Reading a minibinder's interface with an outer membrane protein

The target is an outer membrane protein beta-barrel domain-containing protein from Sphingobacteriaceae.

Target sequence: MKKILLTLALFSGAFSVYAQTNEVESIDEDILKPNKRSFSTELNVNPFNGDLKLNNAINQIKVRYFAQENLALRLGVTANATGDLVDYNNPYGTNSSFYKNERSSTTLGLNFGIEKHFKGTRRLSPYIGADLSLVNKSTKQTITNNGTTITRKGAWVSYYYPDNGSAQQQMTETGYTRYGLNLLAGFDFYIARHFYFGYEFNFGFNKTKNQQLEETQTGTGATNPQFKPETNSSYYSFGSNLQNGIRLGFIF

Starting binder: HHHDDIEVLAASVGMDDDGTIIIQLVVLSDDDADDEEFDEDIDEGEQILEAALGRPVKFEVIRLN

Co-folded model of the target and the binder:
């Protein structure tokens, strides 16, 4: 049997925020929930992916500012970058040959919104909220084949040669821009001083606009691009976001 | 002594072979902290999170001196 244990360490290191309220604090007071003007930072971790890779485990980094004890502004950030390189350089036979294929993909996301917290218990703070999301995925592929360089943006393209010499192209990793409006509900549970965990359920609507593939060739034997797929398309989706994992965070 | 004498320095999330979610907490506390009250808070946290996730949840506490 395989034990799958995904470990994420949250650093409680001093994230110092300028605070004007150090004047008269009761050191005996048992304050677990945020006060007005408090900040929180948190990670959203999905243990159900089962992968040990860090980029699969962290869904989002989020900061909240409590404008009131029961009202917070929220800013979430997602970022992912992947890439690979395939490089073949002679010695395939006696002829020199040079081939390089570089591919990269960068996804950046922002969520901005508000939360309203309700009276719970001393440790439990349920909330509802709404946010706006903006996600941009950019892609780049650069192929160098001897003296010819092909640069693609908007998608990666692979050529597939099935038997009998019929060439086929397929696009992978298409770029896009996505706009969304999300409704959310969740809770904070303050298990210790300045530390909480929670869970959040999202439900929303978004519109995705795919990017147009653009190709440029340079160098020896360069030609004008012939591949002009219609990728400038849009679609809508509506539903719950079950990619939310466990929220772990600190108040300061 | 309050349970607020315990400070969480780090946390991790994992899953064992049985599908139980394991949350490890690295805490800083002195030797005479009130473990009984903290254990009750841990139990409450496990129950709440288990209800939310629909899976068993267990906290593992690692204490530093």
């Amino acid at each position: 049997m395989k034990k799958i244990l995904l470990t994420l360490a949250l650093f409680s290191g001093a994230f110092s925020v300028y605070a004007q309220t150090n004047e008269v604090e009761s050191i005996d007071e048992d304050i677990l929930k945020p006060n007005k003007r408090s900040f929180s930072t948190e990670l959203n971790v999905n243990p159900f992916n089962g992968d040990l890779k860090l980029n699969n485990a962290i869904n989002q980094i989020k900061v909240r500012y409590f404008a009131q004890e029961n009202l917070a502004l929220r800013l979430g950030v997602t970022a992912n970058a992947t890439g690979d390189l395939v490089d073949y350089n002679n010695p395939y036979g006696t002829n020199s040959s040079f081939y390089k294929n570089e591919r990269s993909s960068t996804t950046l996301g922002l969520n901005f919104g508000i939360e309203k917290h309700f009276k719970g218990t001393r440790r439990l703070s349920p909330y509802i909220g709404a946010d706006l999301s903006l996600v941009n995925k950019s892609t780049k592929q650069t192929i160098t084949n001897n003296g010819t360089t092909i640069t693609r943006k908007g998608a990666w393209v692979s050529y597939y040669y099935p038997d009998n010499g019929s060439a086929q192209q397929q696009m992978t990793e298409t770029g896009y821009t996505r706009y969304g409006l999300n409704l959310l509900a969740g809770f904070d549970f303050y298990i210790a001083r300045h530390f909480y965990f929670g869970y959040e359920f999202n439900f929303g609507f978004n519109k995705t606009k795919n990017q147009q593939l653009e190709e440029t060739q340079t160098g020896t034997g360069a030609t004008n691009p012939q591949f002009k797929p219609e990728t400038n398309s849009s679609y809508y989706s509506f539903g719950s976001n079950l990619q939310n994992g466990i929220r772990l965070g600190f108040i300061f | 002594h309050h349970h607020d004498d315990i400070e969480v320095l780090a946390a991790s999330v994992g899953m064992d072979d049985d599908g139980t979610i394991i949350i490890q907490l690295v805490v800083l506390s002195d030797d005479d902290a009130d473990d009984e009250e903290f254990d009750e808070d841990i139990d409450e946290g496990e129950q709440i999170l288990e209800a939310a996730l629909g899976r068993p949840v267990k906290f593992e506490v690692i204490r530093l001196n």

All structures here are computer models, and their effects on binding are predicted, not measured.

Problem: Would valine in place of the binder's Leu9, asparagine in place of Asp41 and threonine in place of Leu53 help or hurt predicted binding? Leu9 hydrogen-bonds to target Ser12, Asp41 salt-bridges target Arg123, and Leu53 rests against target Tyr199 and Ile246.

Solution: Help, greatly; this becomes the working design. Asn41 hydrogen-bonds to Arg123, which gains a salt bridge from binder Glu37, and Thr53 keeps Tyr199. Binder Asp4 loses a salt bridge but escapes the like charge of target Asp30. No single mutation can take credit.

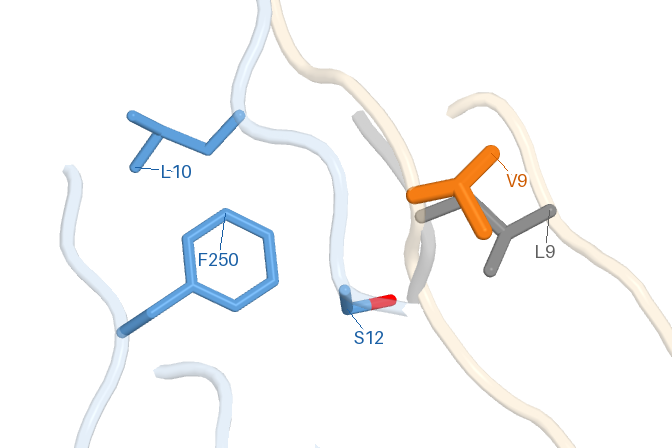
Valine in place of Leu9 near target Leu10, Ser12 and Phe250, with old side chains gray, new ones orange and target residues blue. In every panel, a dashed line is a polar contact in that particular model; only those that persist from model to model count as bonds in the text.

Problem: True or false: aspartate in place of His3, alanine in place of Val13, and glutamate in place of both Asp17 and Gln24 would favor predicted binding. His3 grazes the target, Val13 contacts its Leu6, Val45 and Leu248, Asp17 its Met1 and Lys2, and Gln24 its Leu5.

Solution: False; it stays about level, so the working design stands. Asp3 gains a salt bridge to target Arg123, perhaps offsetting the packing and hydrogen bond lost at position 13.

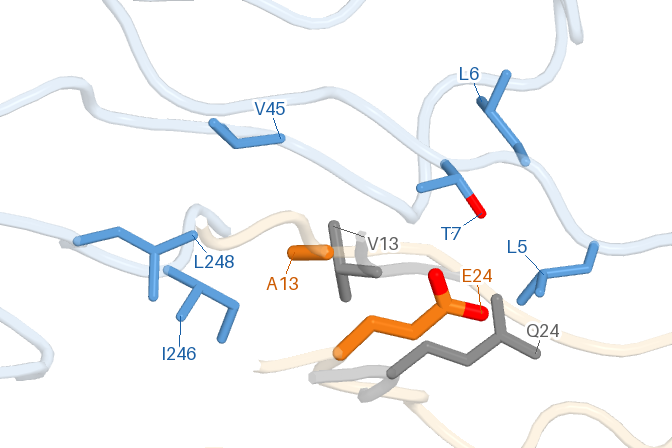
Alanine in place of Val13 and glutamate in place of Gln24, near target Leu5, Val45 and Leu248.

Problem: Could proline in place of Met15, tyrosine in place of Asp17, and leucine in place of both Ile42 and Glu44 boost predicted affinity? These residues contact, respectively, target Ile4, Pro47 and Phe48; Met1 and Lys2; Ile191; and Phe189.

Solution: No, it likely falls. Pro15 loses Phe48 and the backbone hydrogen bond to Ile4, while Tyr17 and Leu42 make only glancing contact. Proline lacks an amide hydrogen, so it plausibly suits this strand poorly.

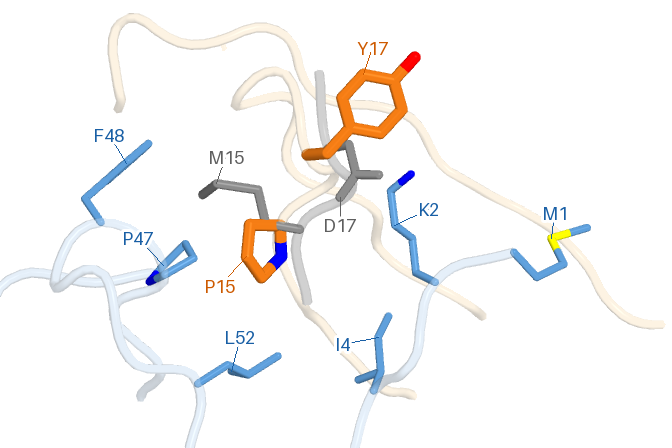
Proline in place of Met15 and tyrosine in place of Asp17, near target Lys2, Pro47 and Phe48.

Problem: Would aspartate in place of His3, alanine in place of Val13 and phenylalanine in place of Ile48 help or hurt in the model? Ile48 lies against target Phe187 and Phe189.

Solution: Hurt, although Asp3 pairs with target Arg122 and Arg123 and Phe48 adds target Leu124. Ala13's packing thins. The first two mutations appeared in a neutral candidate, so the bulky ring is a suspect, though unproven.

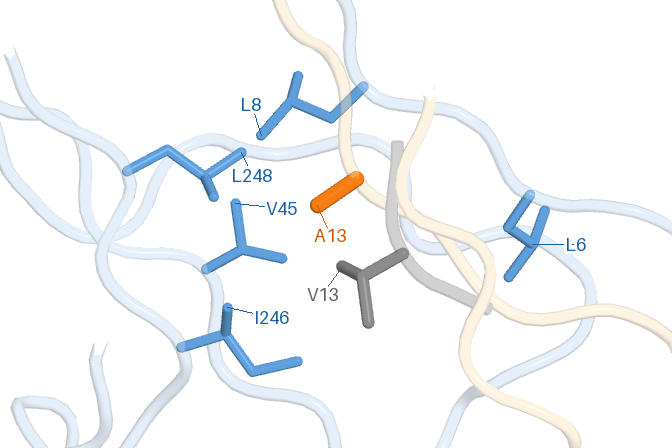
Alanine in place of Val13, near target Leu6, Val45 and Leu248.

Problem: True or false: isoleucine in place of Val13, alanine in place of Gln24, methionine in place of Leu49 and threonine in place of Ala52 would favor predicted binding. Leu49 touches target Phe197, and Ala52 target Phe187 and Tyr199.

Solution: False; it would disfavor it. Ile13 and Met49 reach more target residues, but Ala24 loses contact, Thr52 loses Tyr199, and binder Met15 and Asp17 lose hydrogen bonds. Extra bulk may displace the binder's first strand.

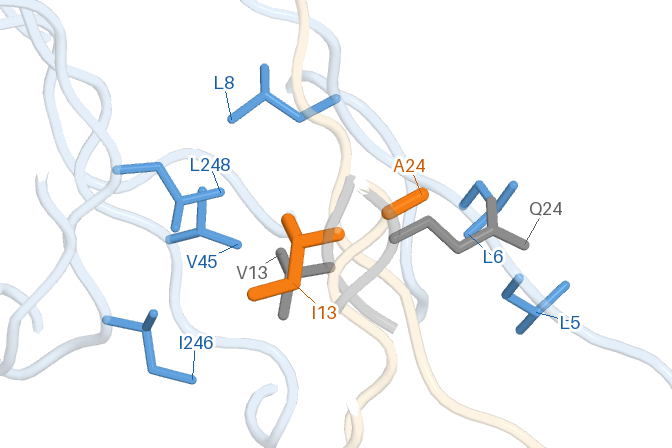
Isoleucine in place of Val13 and alanine in place of Gln24, near target Leu5, Leu8 and Leu248.

Problem: Could asparagine in place of His2, aspartate in place of His3, glutamate in place of Asp17 and leucine in place of Ile48 boost predicted affinity? His2 has no lasting target contact.

Solution: No, it likely stays level, and nothing is kept. Asp3 pairs with target Arg123, while Glu17 loses target Lys2. Leu48 retains target Phe187 and Phe189, suggesting that a similarly sized aliphatic side chain serves there.

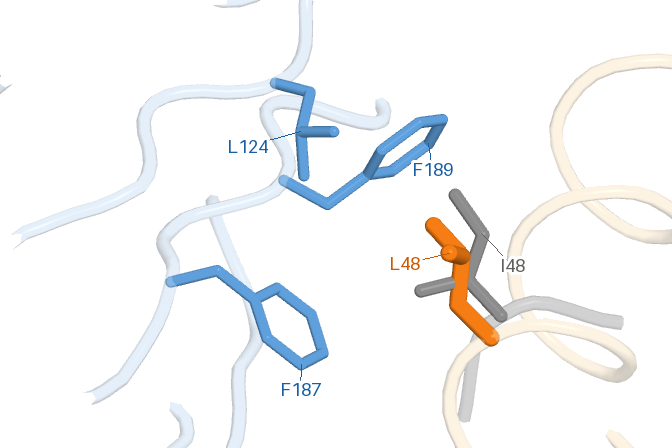
Leucine in place of Ile48, near target Leu124, Phe187 and Phe189.

Problem: Would asparagine in place of His2, phenylalanine in place of Met15 and valine in place of Ile21 help or hurt predicted binding? Met15 and Ile21 both touch target Phe48, and Ile21 also meets target Ile246.

Solution: Hurt. Both positions let go of Phe48, and hydrogen bonds along the binder's first strand disappear. A rigid ring and a shortened neighbor may fit this hydrophobic patch less well.

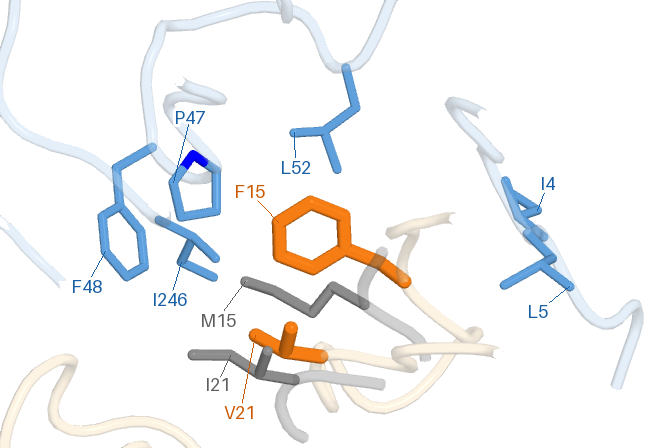
Phenylalanine in place of Met15 and valine in place of Ile21, near target Pro47, Phe48 and Ile246.

Problem: True or false: valine in place of Ser12, leucine in place of Met15, tryptophan in place of Asn41 and arginine in place of Ile48 would favor predicted binding. Ser12 touches target Thr7, and Asn41 hydrogen-bonds to target Arg123.

Solution: False; it is strongly disfavored, and no reliable complex emerges. A charge facing target Phe187 and Phe189 could be costly, but that remains conjecture.

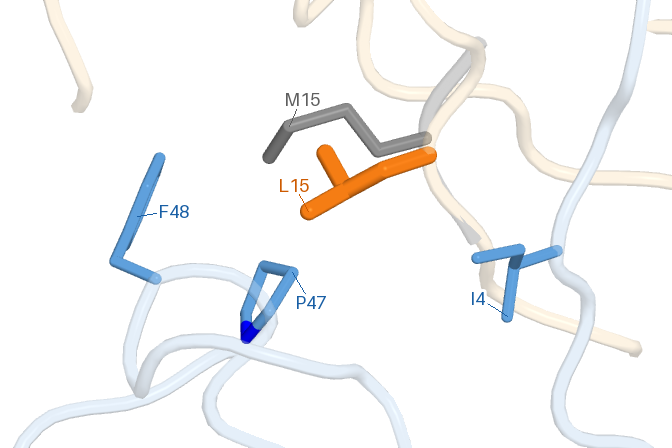
Leucine in place of Met15, overlaid on the working design's pose near target Ile4, Pro47 and Phe48.

Problem: Could tryptophan in place of Asp4, isoleucine in place of Leu25 and valine in place of Ala52 boost predicted affinity? Asp4 now has no stable partner, Leu25 touches target Phe195, and Ala52 target Phe187 and Tyr199.

Solution: No, it likely drops. Trp4 finds no partner, and Ile25 and Val52 keep the old contacts, yet binder Val13 and Met15 lose backbone hydrogen bonds. Branched side chains may shift the binder's seating.

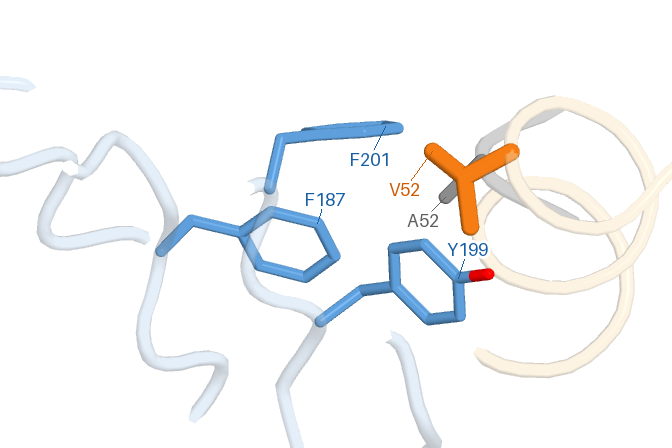
Valine in place of Ala52, near target Phe187, Tyr199 and Phe201.

Problem: Would alanine in place of both Ser12 and Val13, with tyrosine in place of Val26, help or hurt in the model? Ser12 touches target Thr7, Val13 target Leu6, Val45 and Leu248, and Val26 nothing consistently.

Solution: Help; this is the new working design. Both alanines merely brush the target, Tyr26 makes no firm contact, and hydrogen bonds are lost. The contacts do not explain the gain.

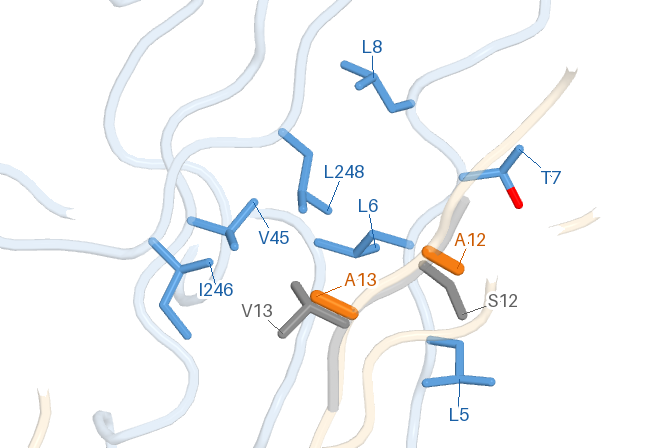
Alanine in place of Ser12 and Val13, near target Leu6, Thr7 and Leu248.

Problem: True or false: valine in place of both Ile21 and Leu49, leucine in place of Glu37 and histidine in place of Phe38 would favor predicted binding. Ile21 meets target Phe48 and Ile246, Leu49 target Phe197 and Tyr199, and Glu37 target Arg122 and Arg123; Phe38 skims target Ile191.

Solution: False; it is heavily disfavored, with no trustworthy binding arrangement. Trimming two hydrophobic side chains while removing a salt-bridging acid may cost too much at once.

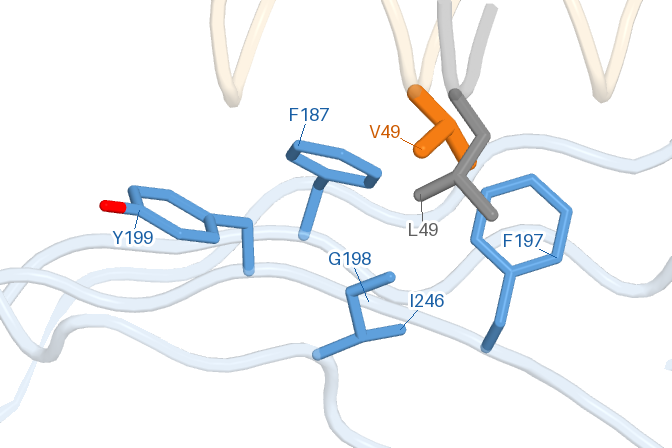
Valine in place of Leu49, near target Phe187, Phe197 and Tyr199.

Problem: Could asparagine in place of Ala13, glutamate in place of Asp17 and isoleucine in place of Gln24 boost predicted affinity? Ala13 and Gln24 graze target Leu5, and Asp17 touches target Lys2.

Solution: No, it likely declines. Asn13 and Glu17 hydrogen-bond to target Thr7 and Lys3, and Ile24 meets target Leu6, but binder Ile21 loses target Ile246. Polar asparagine may be uncomfortable against target Val45.

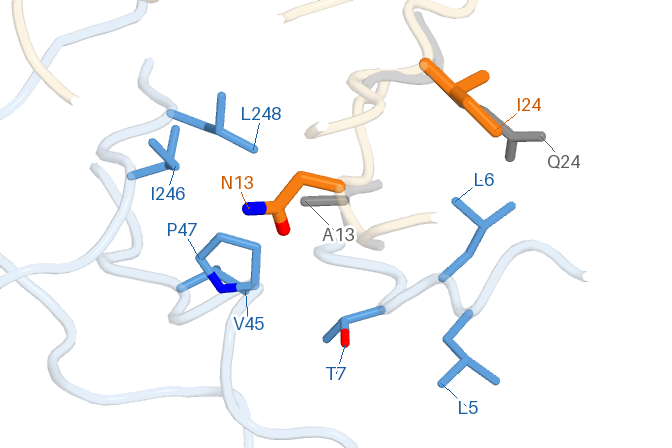
Asparagine in place of Ala13 and isoleucine in place of Gln24, near target Leu6, Thr7 and Val45.

Problem: Would serine in place of His1, aspartate in place of His3, glutamate in place of Gln24 and arginine in place of Glu46 help or hurt predicted binding? Only Gln24 currently touches the target, lightly, at Leu5.

Solution: Help, and this becomes the working design. Asp3 touches target Leu32 and takes over binder Glu37's salt bridges to target Arg122 and Arg123; the other three make slight contact. Charge pairing plausibly contributes, but earlier Asp3 candidates bring no gain, so context seems to matter.

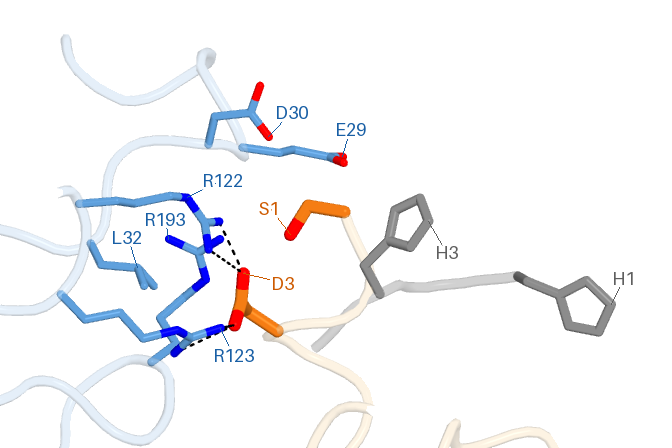
Serine in place of His1 and aspartate in place of His3, with the old binder overlaid, near target Leu32, Arg122 and Arg123.

Problem: True or false: phenylalanine in place of Val9, leucine in place of Ala12, tyrosine in place of Asp16 and arginine in place of Tyr26 would favor predicted binding. Ala12 rests on target Thr7; the others skim target Phe250, Lys2 and Leu8, respectively.

Solution: False; it would disfavor it. Phe9, Leu12 and Tyr16 all add contacts along the target's N-terminal segment, while binder Asp3 loses target Leu32. The contacts offer little explanation.

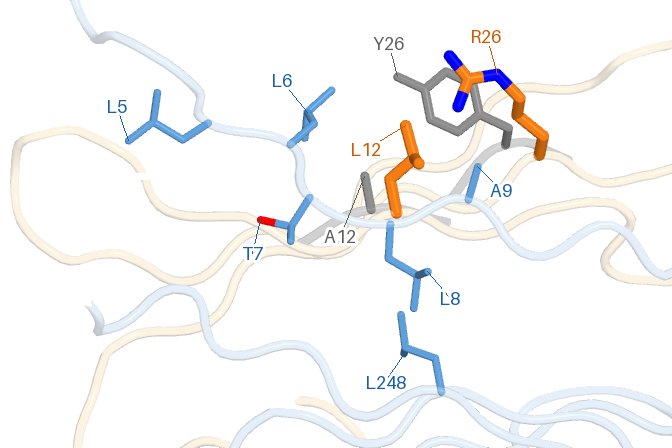
Leucine in place of Ala12 and arginine in place of Tyr26, near target Leu6, Leu8 and Ala9.

Problem: Could lysine in place of Ala12, tryptophan in place of Met15 and aspartate in place of Glu44 boost predicted affinity? The present residues touch target Thr7, Pro47 and Phe48, and Phe189, respectively.

Solution: No, it likely falls sharply. Lys12 and Asp44 keep their partners, but Trp15 trades Phe48 for target Leu52, as proline and phenylalanine do. Methionine's flexible chain may fit best, though this swap alone hardly explains so large a loss.

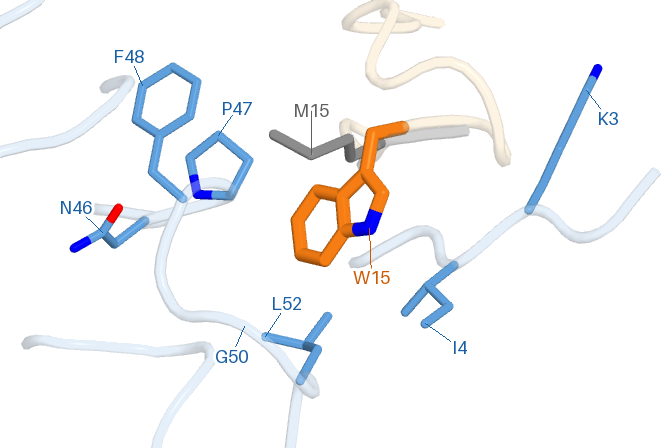
Tryptophan in place of Met15, near target Pro47, Phe48 and Leu52.

Problem: Would valine in place of Ser1, threonine in place of Asp17 and methionine in place of Arg46 help or hurt in the model? Asp17 hydrogen-bonds to target Met1's backbone, Ser1 brushes target Glu29, Arg122 and Arg193, and Arg46 target Phe197.

Solution: Hurt. Thr17 loses its hold and binder Asp3 leaves target Leu32, suggesting that both loops are less well anchored.

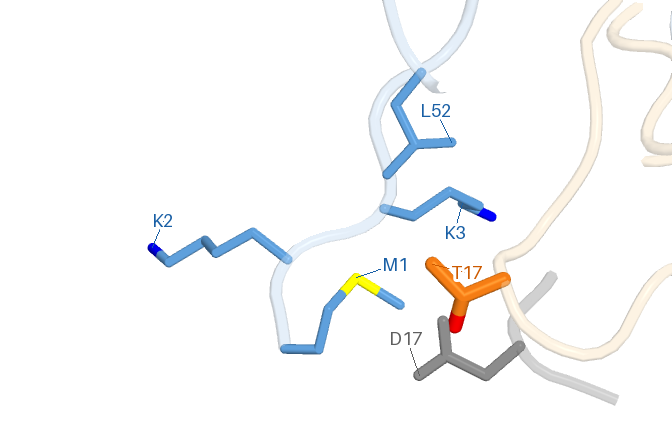
Threonine in place of Asp17, near target Met1, Lys2 and Lys3.

Problem: True or false: isoleucine in place of Asp16, phenylalanine in place of Tyr26 and glutamate in place of Arg46 would favor predicted binding. The present residues lightly touch target Lys2 and Lys3, Leu8, and Phe197, respectively.

Solution: False; it would disfavor it. Ile16 meets target Met1 and Lys3, and salt bridges form elsewhere, but binder Asp4 loses target Arg193 and Ile48 loses target Leu124. That packing may matter more than the new charge pairs.

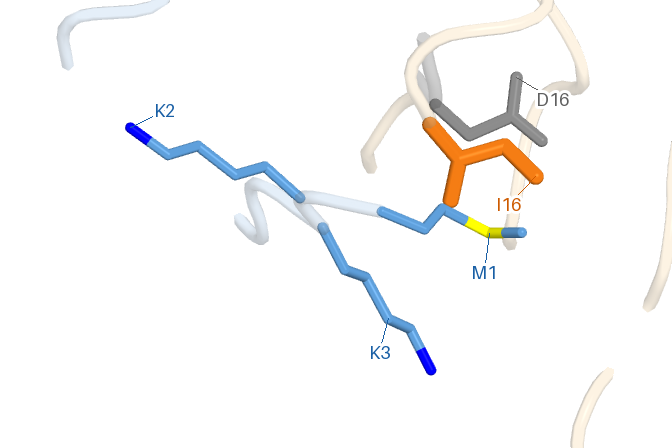
Isoleucine in place of Asp16, near target Met1, Lys2 and Lys3.

Problem: Could glutamine in place of Ser1, methionine in place of Val8 and tyrosine in place of Phe59 boost predicted affinity? Val8 lies against target Phe195, and Phe59 against target Phe197.

Solution: No, it likely plummets, and the model cannot place the binder reliably. A longer chain or an added hydroxyl might disturb the aromatic packing, but the cause is uncertain.

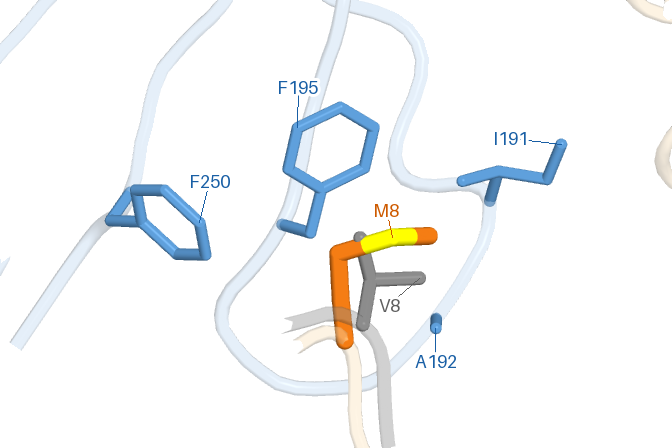
Methionine in place of Val8, overlaid on the working design's pose near target Ile191, Phe195 and Phe250.

The best design carries the mutations of the first, tenth and thirteenth candidates, and its predicted binding far exceeds the starting binder's.

Final binder: SHDDDIEVVAAAAGMDDDGTIIIELYVLSDDDADDEEFDENIDEGRQILEAATGRPVKFEVIRLN

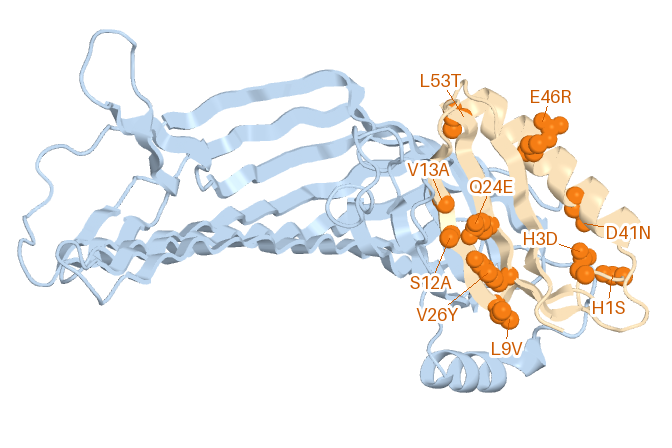
The final complex, with the target pale blue, the binder pale orange and side chains that differ from the start as orange spheres.

The predictions favor a hydrophobic binder face against the target's aromatic strands. Binder Val8, Ala11 and Leu25 cover target Phe195, Leu49 and Phe59 cover target Phe197, and Ile42 meets target Ile191. Position 48 suits isoleucine or leucine against target Phe187 and Phe189, with small Ala52 and Thr53 against target Tyr199. Flexible Met15 and full-length Ile21 hold target Phe48.

At the edges, the predictions favor polar partners: binder Asp3 and Asp4 for target Arg122, Arg123 and Arg193, Asn41 for target Arg123, and Asp17 for target Met1's backbone.

They discourage bulk at binder positions 12, 13 and 52, rings at 15, shortening at 21 and charge at 48. Because mutations always come in groups, these preferences are inferences, and additional contacts alone do not ensure better predicted binding.